Mutational analysis of a minibinder against bovine ALKBH7

The target is mitochondrial alpha-ketoglutarate-dependent dioxygenase alkB homolog 7 (ALKBH7) from Bos taurus: AVLSRLQDAAVVRPGFLSTAEEETLSRELEPELRRRRYEYDHWDAAIHGFRETEKSRWSEASRAILRRVQAAAFGPGQTLLSSVHVLDLEPQGYIKPHVDSIKFCGSTIAGLSLLSPSVMRLVHTQEPGEWLELLLEPGSLYILRGSARYDFSHEILRDEESFFGERRIPRGRRISVICRSLPEGMGPGEPGQLPPAC

The starting design is an 80-residue minibinder: EDVYYISYRREYRRDDFPDAESDEEFLRRARAAFLEIYEAAKRSRGGRLRPRRMRPRRVSSSGSSGSLRVRFEIFFYYPN

Structure prediction before any mutation:
């Protein structure tokens, strides 16, 4: 029963982006990201070896890509946060296990992975012997909803732990573009705290 | 040949089946519990992923006194 609910709750679509679409997003994001330093050693942060931005204004080419994500991952009744979270992890960077705050993130998280492969691990918060691994190749879309969104932590493995099963997945620099549904009770455009990222 | 993008894993500890009278019975019960999960996944309507491969994997005991663990995994892929 739990696994059957998870098959719809944790989704990976490899090759969701064409090479041209990956280049479009990377080209648009690189200048903005290059102006920032990578952050380390924030003792209470879930993310290490990273730089980030919240982006709401996009070129028409990138906006077309984001509409594909909206159509694939979000229902017609869901409202998305107006800002899209962009996260850049250096090769030694990683994201610690976490569950996104219900105050700042609604029921669906959908992200695009760019540049290099990585492994997302989802560990059940109440049953430590139950977990999933998601292999995120460049151009992949991942979607977390339902049990995967609420009952599992998610993390991006550091290079030393980066395996999908027994297959070694060496880390490189990774950019993720993360869309989230609006939390219940928050109107479109209401200011909120920066949501956690994956 | 096949490329997999999602794996599901379950690890059972000896004390997950406290009334099992032997390690052999523990392993039998753990395998049966996991097979039920695997078969339910194969029957699931509306699921977009297909379970392709089930691999029972034994993990060495941690600690002394026959503290046995066993790990199982199922790999999934999107159908073309």
């Amino acid at each position: 029963a739990v696994l059957s609910r998870l098959q719809d709750a944790a989704v990976v679509r490899p090759g969701f982006l064409s090479t041209a679409e990956e280049e479009t997003l990377s080209r648009e994001l690189e200048p903005e990201l290059r102006r920032r330093r990578y952050e380390y050693d924030h003792w209470d942060a879930a993310i290490h070896g990273f730089r980030e931005t919240e982006k709401s204004r996009w070129s028409e080419a990138s906006r077309a890509i984001l509409r594909r994500v909206q159509a694939a991952a979000f229902g017609p009744g869901q409202t998305l946060l107006s800002s899209v979270h962009v996260l850049d992890l250096e090769p030694q960077g990683y994201i610690k296990p976490h569950v996104d705050s219900i105050k700042f993130c609604g029921s669906t998280i959908a992200g695009l992975s760019l540049l290099s492969p990585s492994v997302m691990r989802l560990v059940h918060t109440q049953e430590p012997g139950e977990w999933l691994e998601l292999l995120l190749e460049p151009g992949s879309l991942y979607i977390l909803r339902g049990s995967a969104r609420y009952d599992f932590s998610h993390e991006i493995l550091r290079d030393e732990e980066s395996f999908f099963g027994e297959r070694r997945i060496p880390r490189g620099r990774r950019i993720s573009v993360i869309c989230r549904s609006l939390p219940e009770g928050m109107g479109p455009g209401e200011p909120g705290q920066l949501p956690p990222a994956c | 040949e096949d490329v997999y993008y999602i794996s599901y894993r379950r690890e059972y500890r000896r004390d997950d089946f406290p009334d099992a009278e032997s390690d052999e019975e523990f392993l039998r019960r753990a395998r049966a519990a996991f097979l039920e999960i695997y078969e339910a996944a194969k029957r699931s309507r509306g699921g977009r992923l297909r379970p392709r491969r089930m691999r029972p994997r034994r993990v060495s005991s941690s600690g002394s006194s026959g503290s046995l663990r066993v790990r199982f995994e199922i790999f999934f892929y999107y159908p073309n």

The site combines the target's Glu130 to Leu135 strand, a largely nonpolar patch around its Leu3, Val11 and Val12, and its loop bearing Phe164 and Glu166. The binder's first strand, Tyr5 to Glu11, pairs with that target strand through backbone hydrogen bonds, supported by the binder's helix and fourth strand. All structures are predicted, and all outcomes come from scoring their interfaces rather than from measurement. Each mutant is made from and compared with the current lead, initially the starting design. Residues below belong to the binder unless assigned to the target.

The first mutant has tyrosine in place of Arg10, lysine in place of Arg57 and glutamine in place of Tyr78. The arginines form salt bridges with target Glu127 and Glu166, respectively, and Tyr78 rests on target Val11. It is a poorer predicted binder. Gln78 adds a hydrogen bond to the backbone of target Val12, but both salt bridges disappear and nonpolar packing thins elsewhere, which may outweigh it.

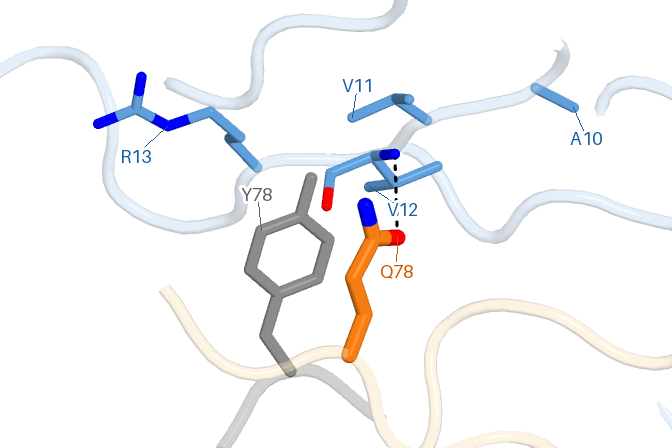
Glutamine (orange) in place of Tyr78 (gray), with target Val11, Val12 and Arg13 (blue). Each close-up shows one of several predicted models, with close polar atoms joined by dashes; the discussion ignores those that don't recur across predictions.

Next come tyrosine in place of Val3, serine in place of Glu11 and asparagine in place of Arg57. Val3 has no steady partner, Glu11 lies against target Trp131, and Arg57 pairs with target Glu166. The result is a predicted loss. Tyr3 reaches target Glu137 and Arg167, but Ser11 leaves the tryptophan, the salt bridge goes and Tyr5 sheds contacts, so the new interactions probably fail to replace the old.

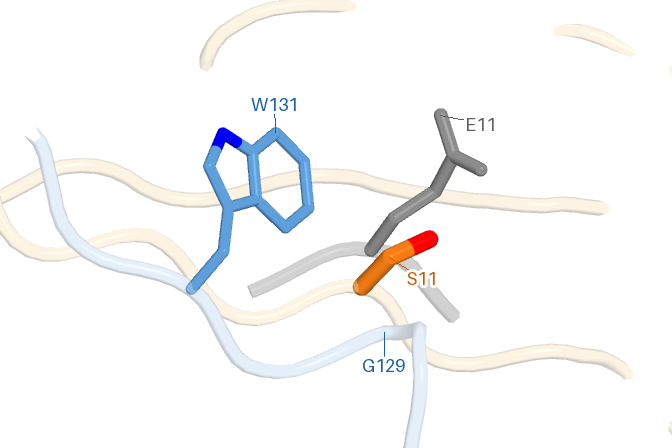
Serine in place of Glu11, with target Gly129 and Trp131.

Serine in place of Asp2, aspartate in place of Glu25 and serine in place of Val59 alter loop, helix and strand positions outside the interface. The score is essentially unchanged. None of the new side chains engages the target either.

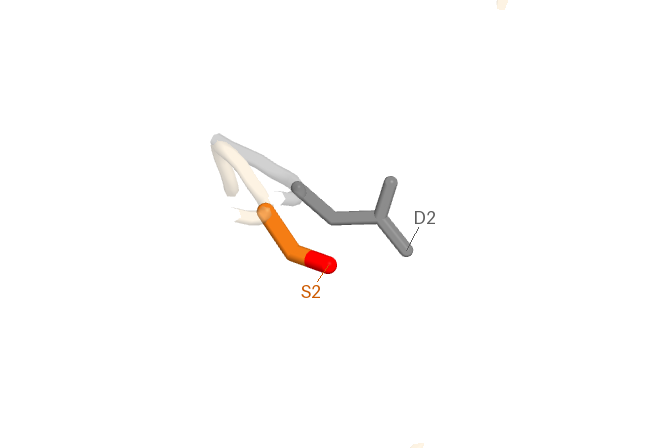
Serine in place of Asp2, with no target residue near enough to draw.

Another mutant combines arginine in place of Ser7, glycine in place of Arg9, serine in place of Gly46 and asparagine in place of Arg71. Ser7 touches target Phe164, both arginines touch target Trp131, Arg9 also pairs with target Glu133, and Gly46 is free. Predicted binding is about the same. Arg7 takes over both the salt bridge and the tryptophan contact, suggesting compensation from the same face of the strand, while Ser46 hydrogen-bonds to target Asp8.

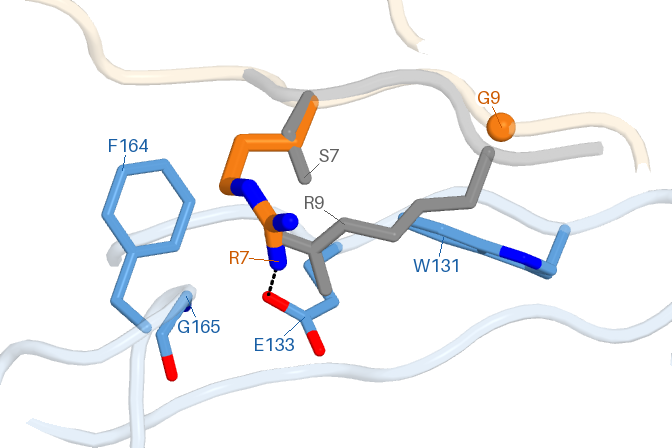
Arginine in place of Ser7 and glycine in place of Arg9, with target Trp131, Glu133 and Phe164.

Arginine in place of Gly47, alanine in place of Leu49 and methionine in place of Arg71 change, respectively, a free loop residue, one grazing target Gln7 and one lying on target Trp131. The mutant scores level with the current lead. Arg47 bonds to the target backbone at Gln7 and Ala10, and Met71 keeps the tryptophan contact, which apparently needs no charge.

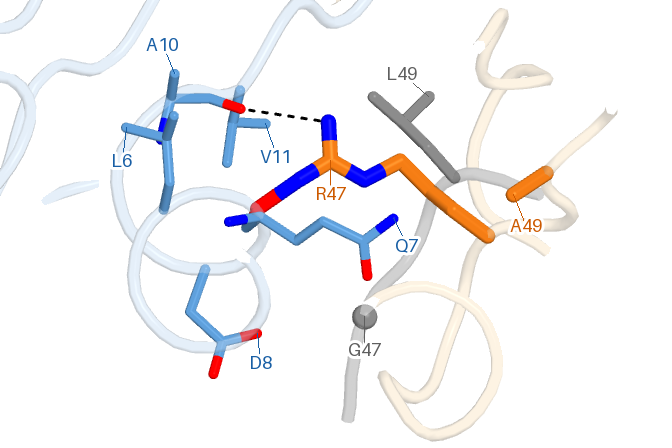
Arginine in place of Gly47 and alanine in place of Leu49 near target Gln7 and Ala10, with the old binder overlaid on the new pose.

The next mutant carries methionine in place of Tyr4, histidine in place of Arg9 and asparagine in place of Ser44. Tyr4 lies on target Phe164, Arg9 engages target Trp131 and Glu133, and Ser44 brushes target Ser4 and Gln7. It is predicted to bind more tightly and becomes the current lead. His9 keeps the tryptophan contact without the salt bridge, Met4 makes only light contact, and Asn44 hydrogen-bonds to target Gln7. The amide's longer reach may help, but no mutation is isolated.

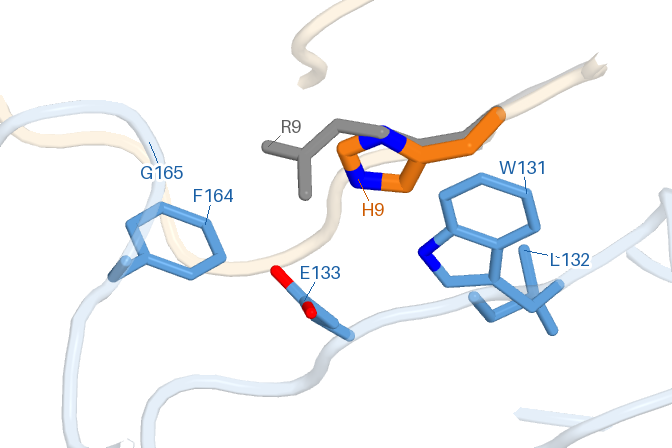
Histidine in place of Arg9, with target Trp131 and Glu133.

Four loop residues without steady contacts then change, with glutamate in place of both Gly46 and Arg53, glycine in place of Ser64 and aspartate in place of Ser67. There is no clear predicted change. Glu46 approaches the like charge of target Asp8, a repulsion the loop seems to tolerate.

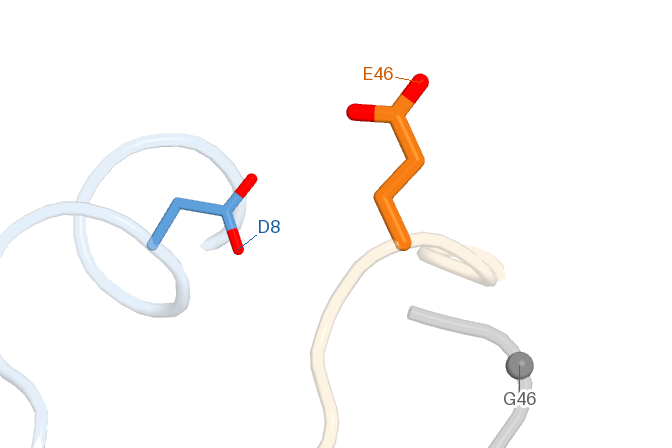
Glutamate in place of Gly46 near target Asp8, with the old binder overlaid on the new pose.

Tyrosine in place of Met4, lysine in place of His9 and asparagine in place of Phe75 follow. Met4 skims target Leu135 and Phe164, His9 lies on target Trp131, and Phe75 covers target Phe164 and Gly165. The score holds steady. Lys9 restores the salt bridge to target Glu133, perhaps offset by the loss of the Phe75 contacts and the Asn44 hydrogen bond.

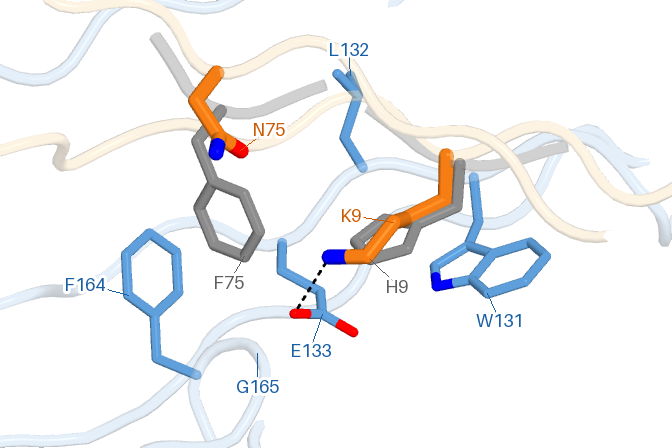
Lysine in place of His9 and asparagine in place of Phe75, with target Trp131, Glu133 and Phe164.

Serine in place of Glu1, glutamate in place of Gly46 and glycine in place of Ser62 affect loop positions with no regular target partner. Predicted binding is comparable. Glu46 only grazes target Asp8, and a salt bridge between Arg57 and target Glu166 brings no evident benefit.

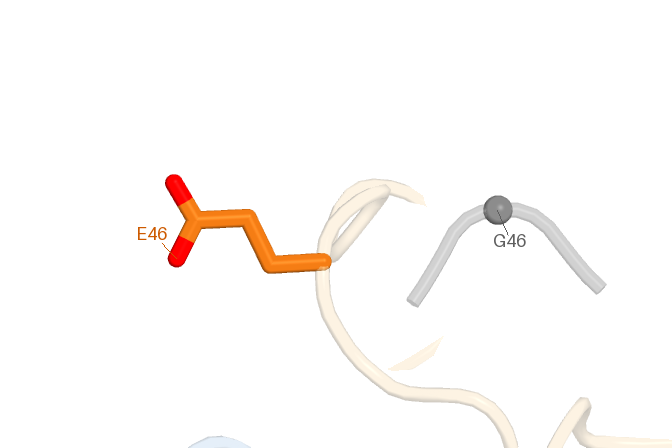
Glutamate in place of Gly46, with the old binder overlaid on the new pose and no target residue in range.

A further mutant has valine in place of Tyr5, glycine in place of His9, proline in place of Arg45 and serine in place of the free Gly46. Tyr5 spans target Val12, Pro14, Leu135 and Glu137, while His9 touches target Trp131 and Arg45 target Gln7. It scores about the same. Val5 retains the backbone pairing and the packing against target Val12 and Pro14, plausibly the essential part of the tyrosine's role. New Ser46 hydrogen bonds to target Gln7 and Asp8 may offset other losses.

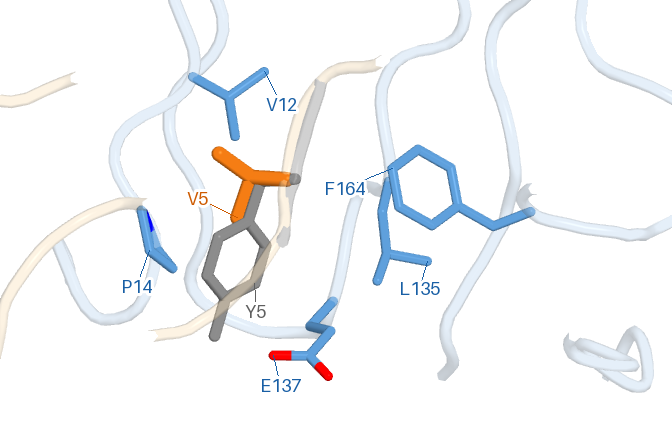
Valine in place of Tyr5, with target Val12, Pro14, Leu135 and Glu137.

Phenylalanine in place of Met4, aspartate in place of Tyr5, threonine in place of Arg10 and asparagine in place of Glu11 come together. The old residues line the target from its Phe164 and Val12 to its Glu130 and Trp131. The predicted loss is large. The binder cannot be placed reliably, so its contacts are unknown. A carboxylate facing nonpolar target Val12 and Pro14 is one possible cause, as is the poor strand propensity of aspartate and asparagine.

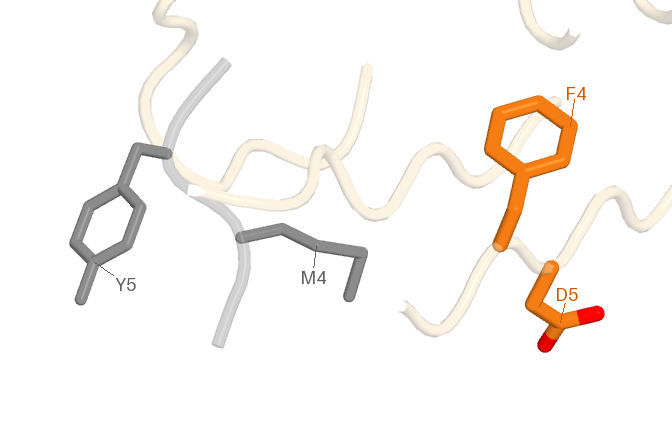
Aspartate in place of Tyr5 and phenylalanine in place of Met4, with the old binder overlaid on the new pose and no target residue in range.

Aspartate in place of Val3 accompanies arginine in place of both Glu21 and Leu35. Only Val3 reaches the target, faintly, at its Arg167. The mutant is neither superior nor inferior by the score. None of the replacements makes a lasting contact, consistent with peripheral positions.

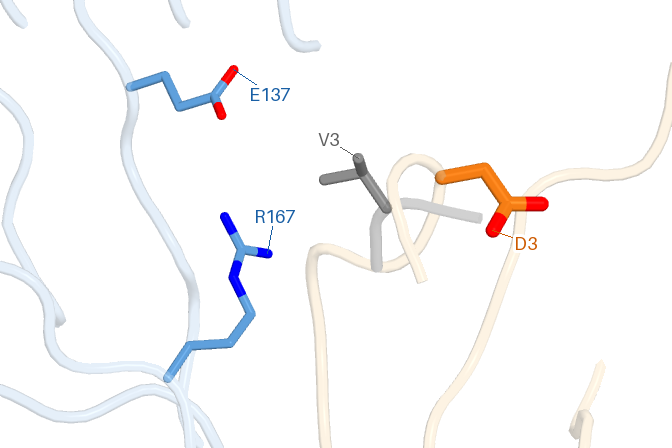
Aspartate in place of Val3, with target Glu137 and Arg167.

The next mutant has tyrosine in place of Met4, arginine in place of His9, isoleucine in place of Pro56 and leucine in place of Ile74. His9 rests on target Trp131, Met4 and Ile74 brush target Phe164 and Leu3, respectively, and Pro56 has no partner. It is predicted to bind far more weakly. The contacts do not explain this, since Tyr4 and Arg9 recover their original interactions and only the Tyr8 contact with target Leu6 is lost. Changes at 56 and 74 might disturb the binder's own sheet, but neither is tested alone.

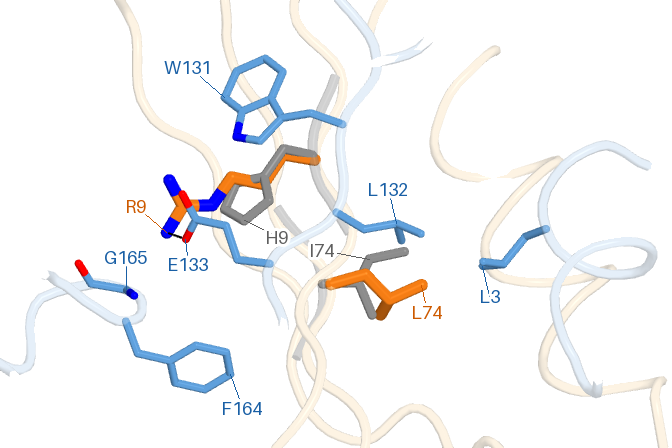
Arginine in place of His9 and leucine in place of Ile74, with target Leu3, Trp131 and Glu133.

Arginine in place of Asp2, valine in place of both Ala33 and Pro79, and glutamate in place of Arg53 all fall outside the interface. This mutant is slightly superior by the score and becomes the current lead. The new residues also stay clear of the target. Arg57 regains its salt bridge with target Glu166, but this appeared earlier without benefit, so the cause is uncertain.

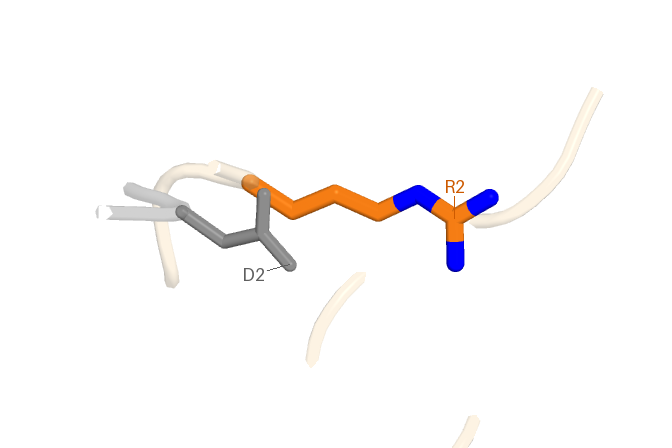
Arginine in place of Asp2, with no target residue near enough to draw.

Phenylalanine in place of Tyr38, glutamate in place of Gly46 and asparagine in place of Phe75 come next. Tyr38, in the helix, has no target partner, Gly46 skims target Gln7, and Phe75 covers target Phe164 and Gly165. Predicted binding hardly moves. Asn75 leaves the target, Glu46 nears target Asp8 and Leu49 settles on target Val11, possibly a balance of small effects.

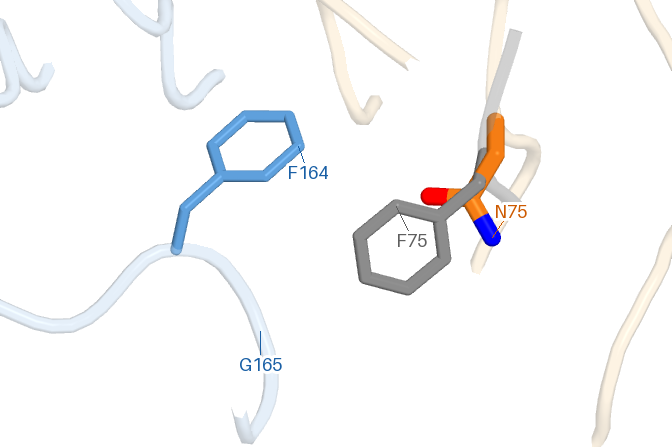
Asparagine in place of Phe75, with target Phe164 and Gly165.

Asparagine in place of Phe75, the neighbour of target Phe164, recurs with arginine in place of Leu35 and glycine in place of Ser64, both outside the interface. A slight predicted gain makes this the current lead. Asn75 again loses contact and Leu49 again meets target Val11. Both features occur in the preceding mutant, so they cannot alone explain the gain.

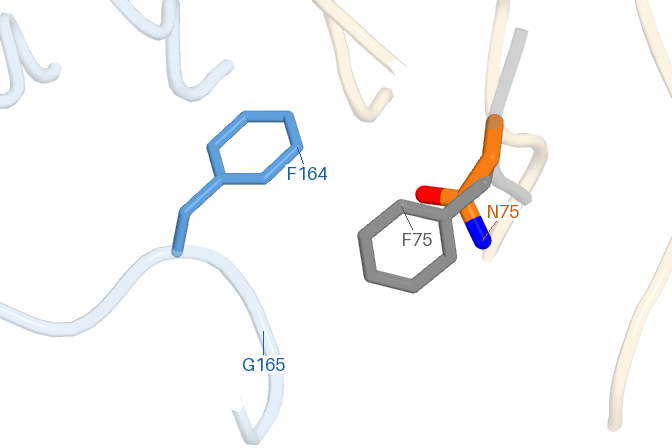
Asparagine in place of Phe75, shown beside target Phe164 and Gly165.

Glycine in place of His9, phenylalanine in place of Tyr38 and asparagine in place of Arg71 alter two residues lying on target Trp131 and the noncontacting helix position. The combination is predicted to destabilize the complex. Asn71 still touches the tryptophan, but Gly9 and Glu11 do not, and Ile6 leaves target Leu134. Thinner cover of the indole ring may be responsible, since Gly9 was tolerated when Arg7 or Arg71 lay against it.

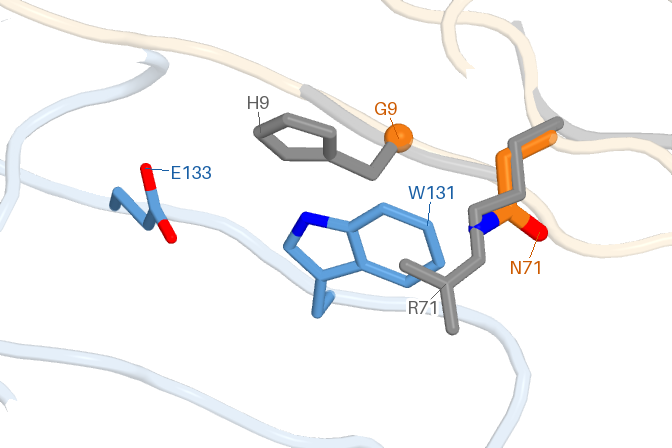
Glycine in place of His9 and asparagine in place of Arg71, with target Trp131 and Glu133.

The best design overall, a far better predicted binder than the start, carries forward Arg2, Met4, His9, Val33, Arg35, Asn44, Glu53, Gly64, Asn75 and Val79: ERVMYISYHREYRRDDFPDAESDEEFLRRARAVFREIYEAAKRNRGGRLRPREMRPRRVSSSGGSGSLRVRFEINFYYVN

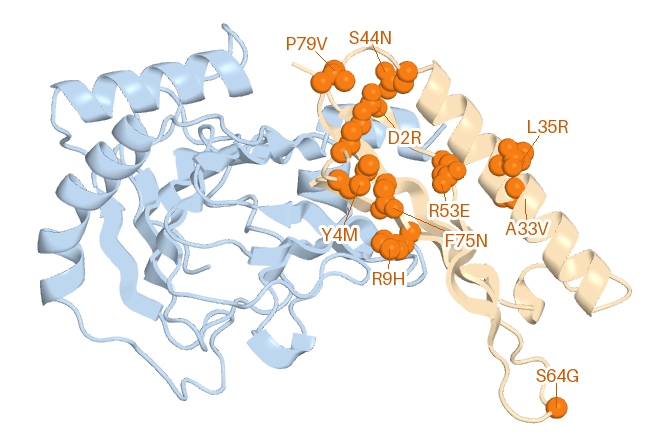
The final complex, with the target pale blue, the binder pale orange and side chains that differ from the start as orange spheres.

The predictions favor a binder whose residues 5 to 11 pair as a strand with target Gly129 to Leu135. Position 5 suits tyrosine or valine against target Val12 and Pro14, Ile6 supplies nonpolar bulk against target Val11 and Leu134, and Tyr8, Ile37, Ala41 and Phe76 surround target Leu3. Target Trp131 is best kept covered by rings or long side chains, here His9, Glu11 and Arg71. At the margins, the favored design offers Asn44 to target Gln7 and Arg57 to target Glu166, whereas a salt bridge from position 9 and an aromatic ring at 75 appear dispensable. Although every mutation is judged in company, the predictions argue against aspartate at 5, short side chains at 11, replacing Arg57, trimming 9 and 71 together without compensation, and changing Pro56 and Ile74 on the assumption that residues with little target contact are harmless.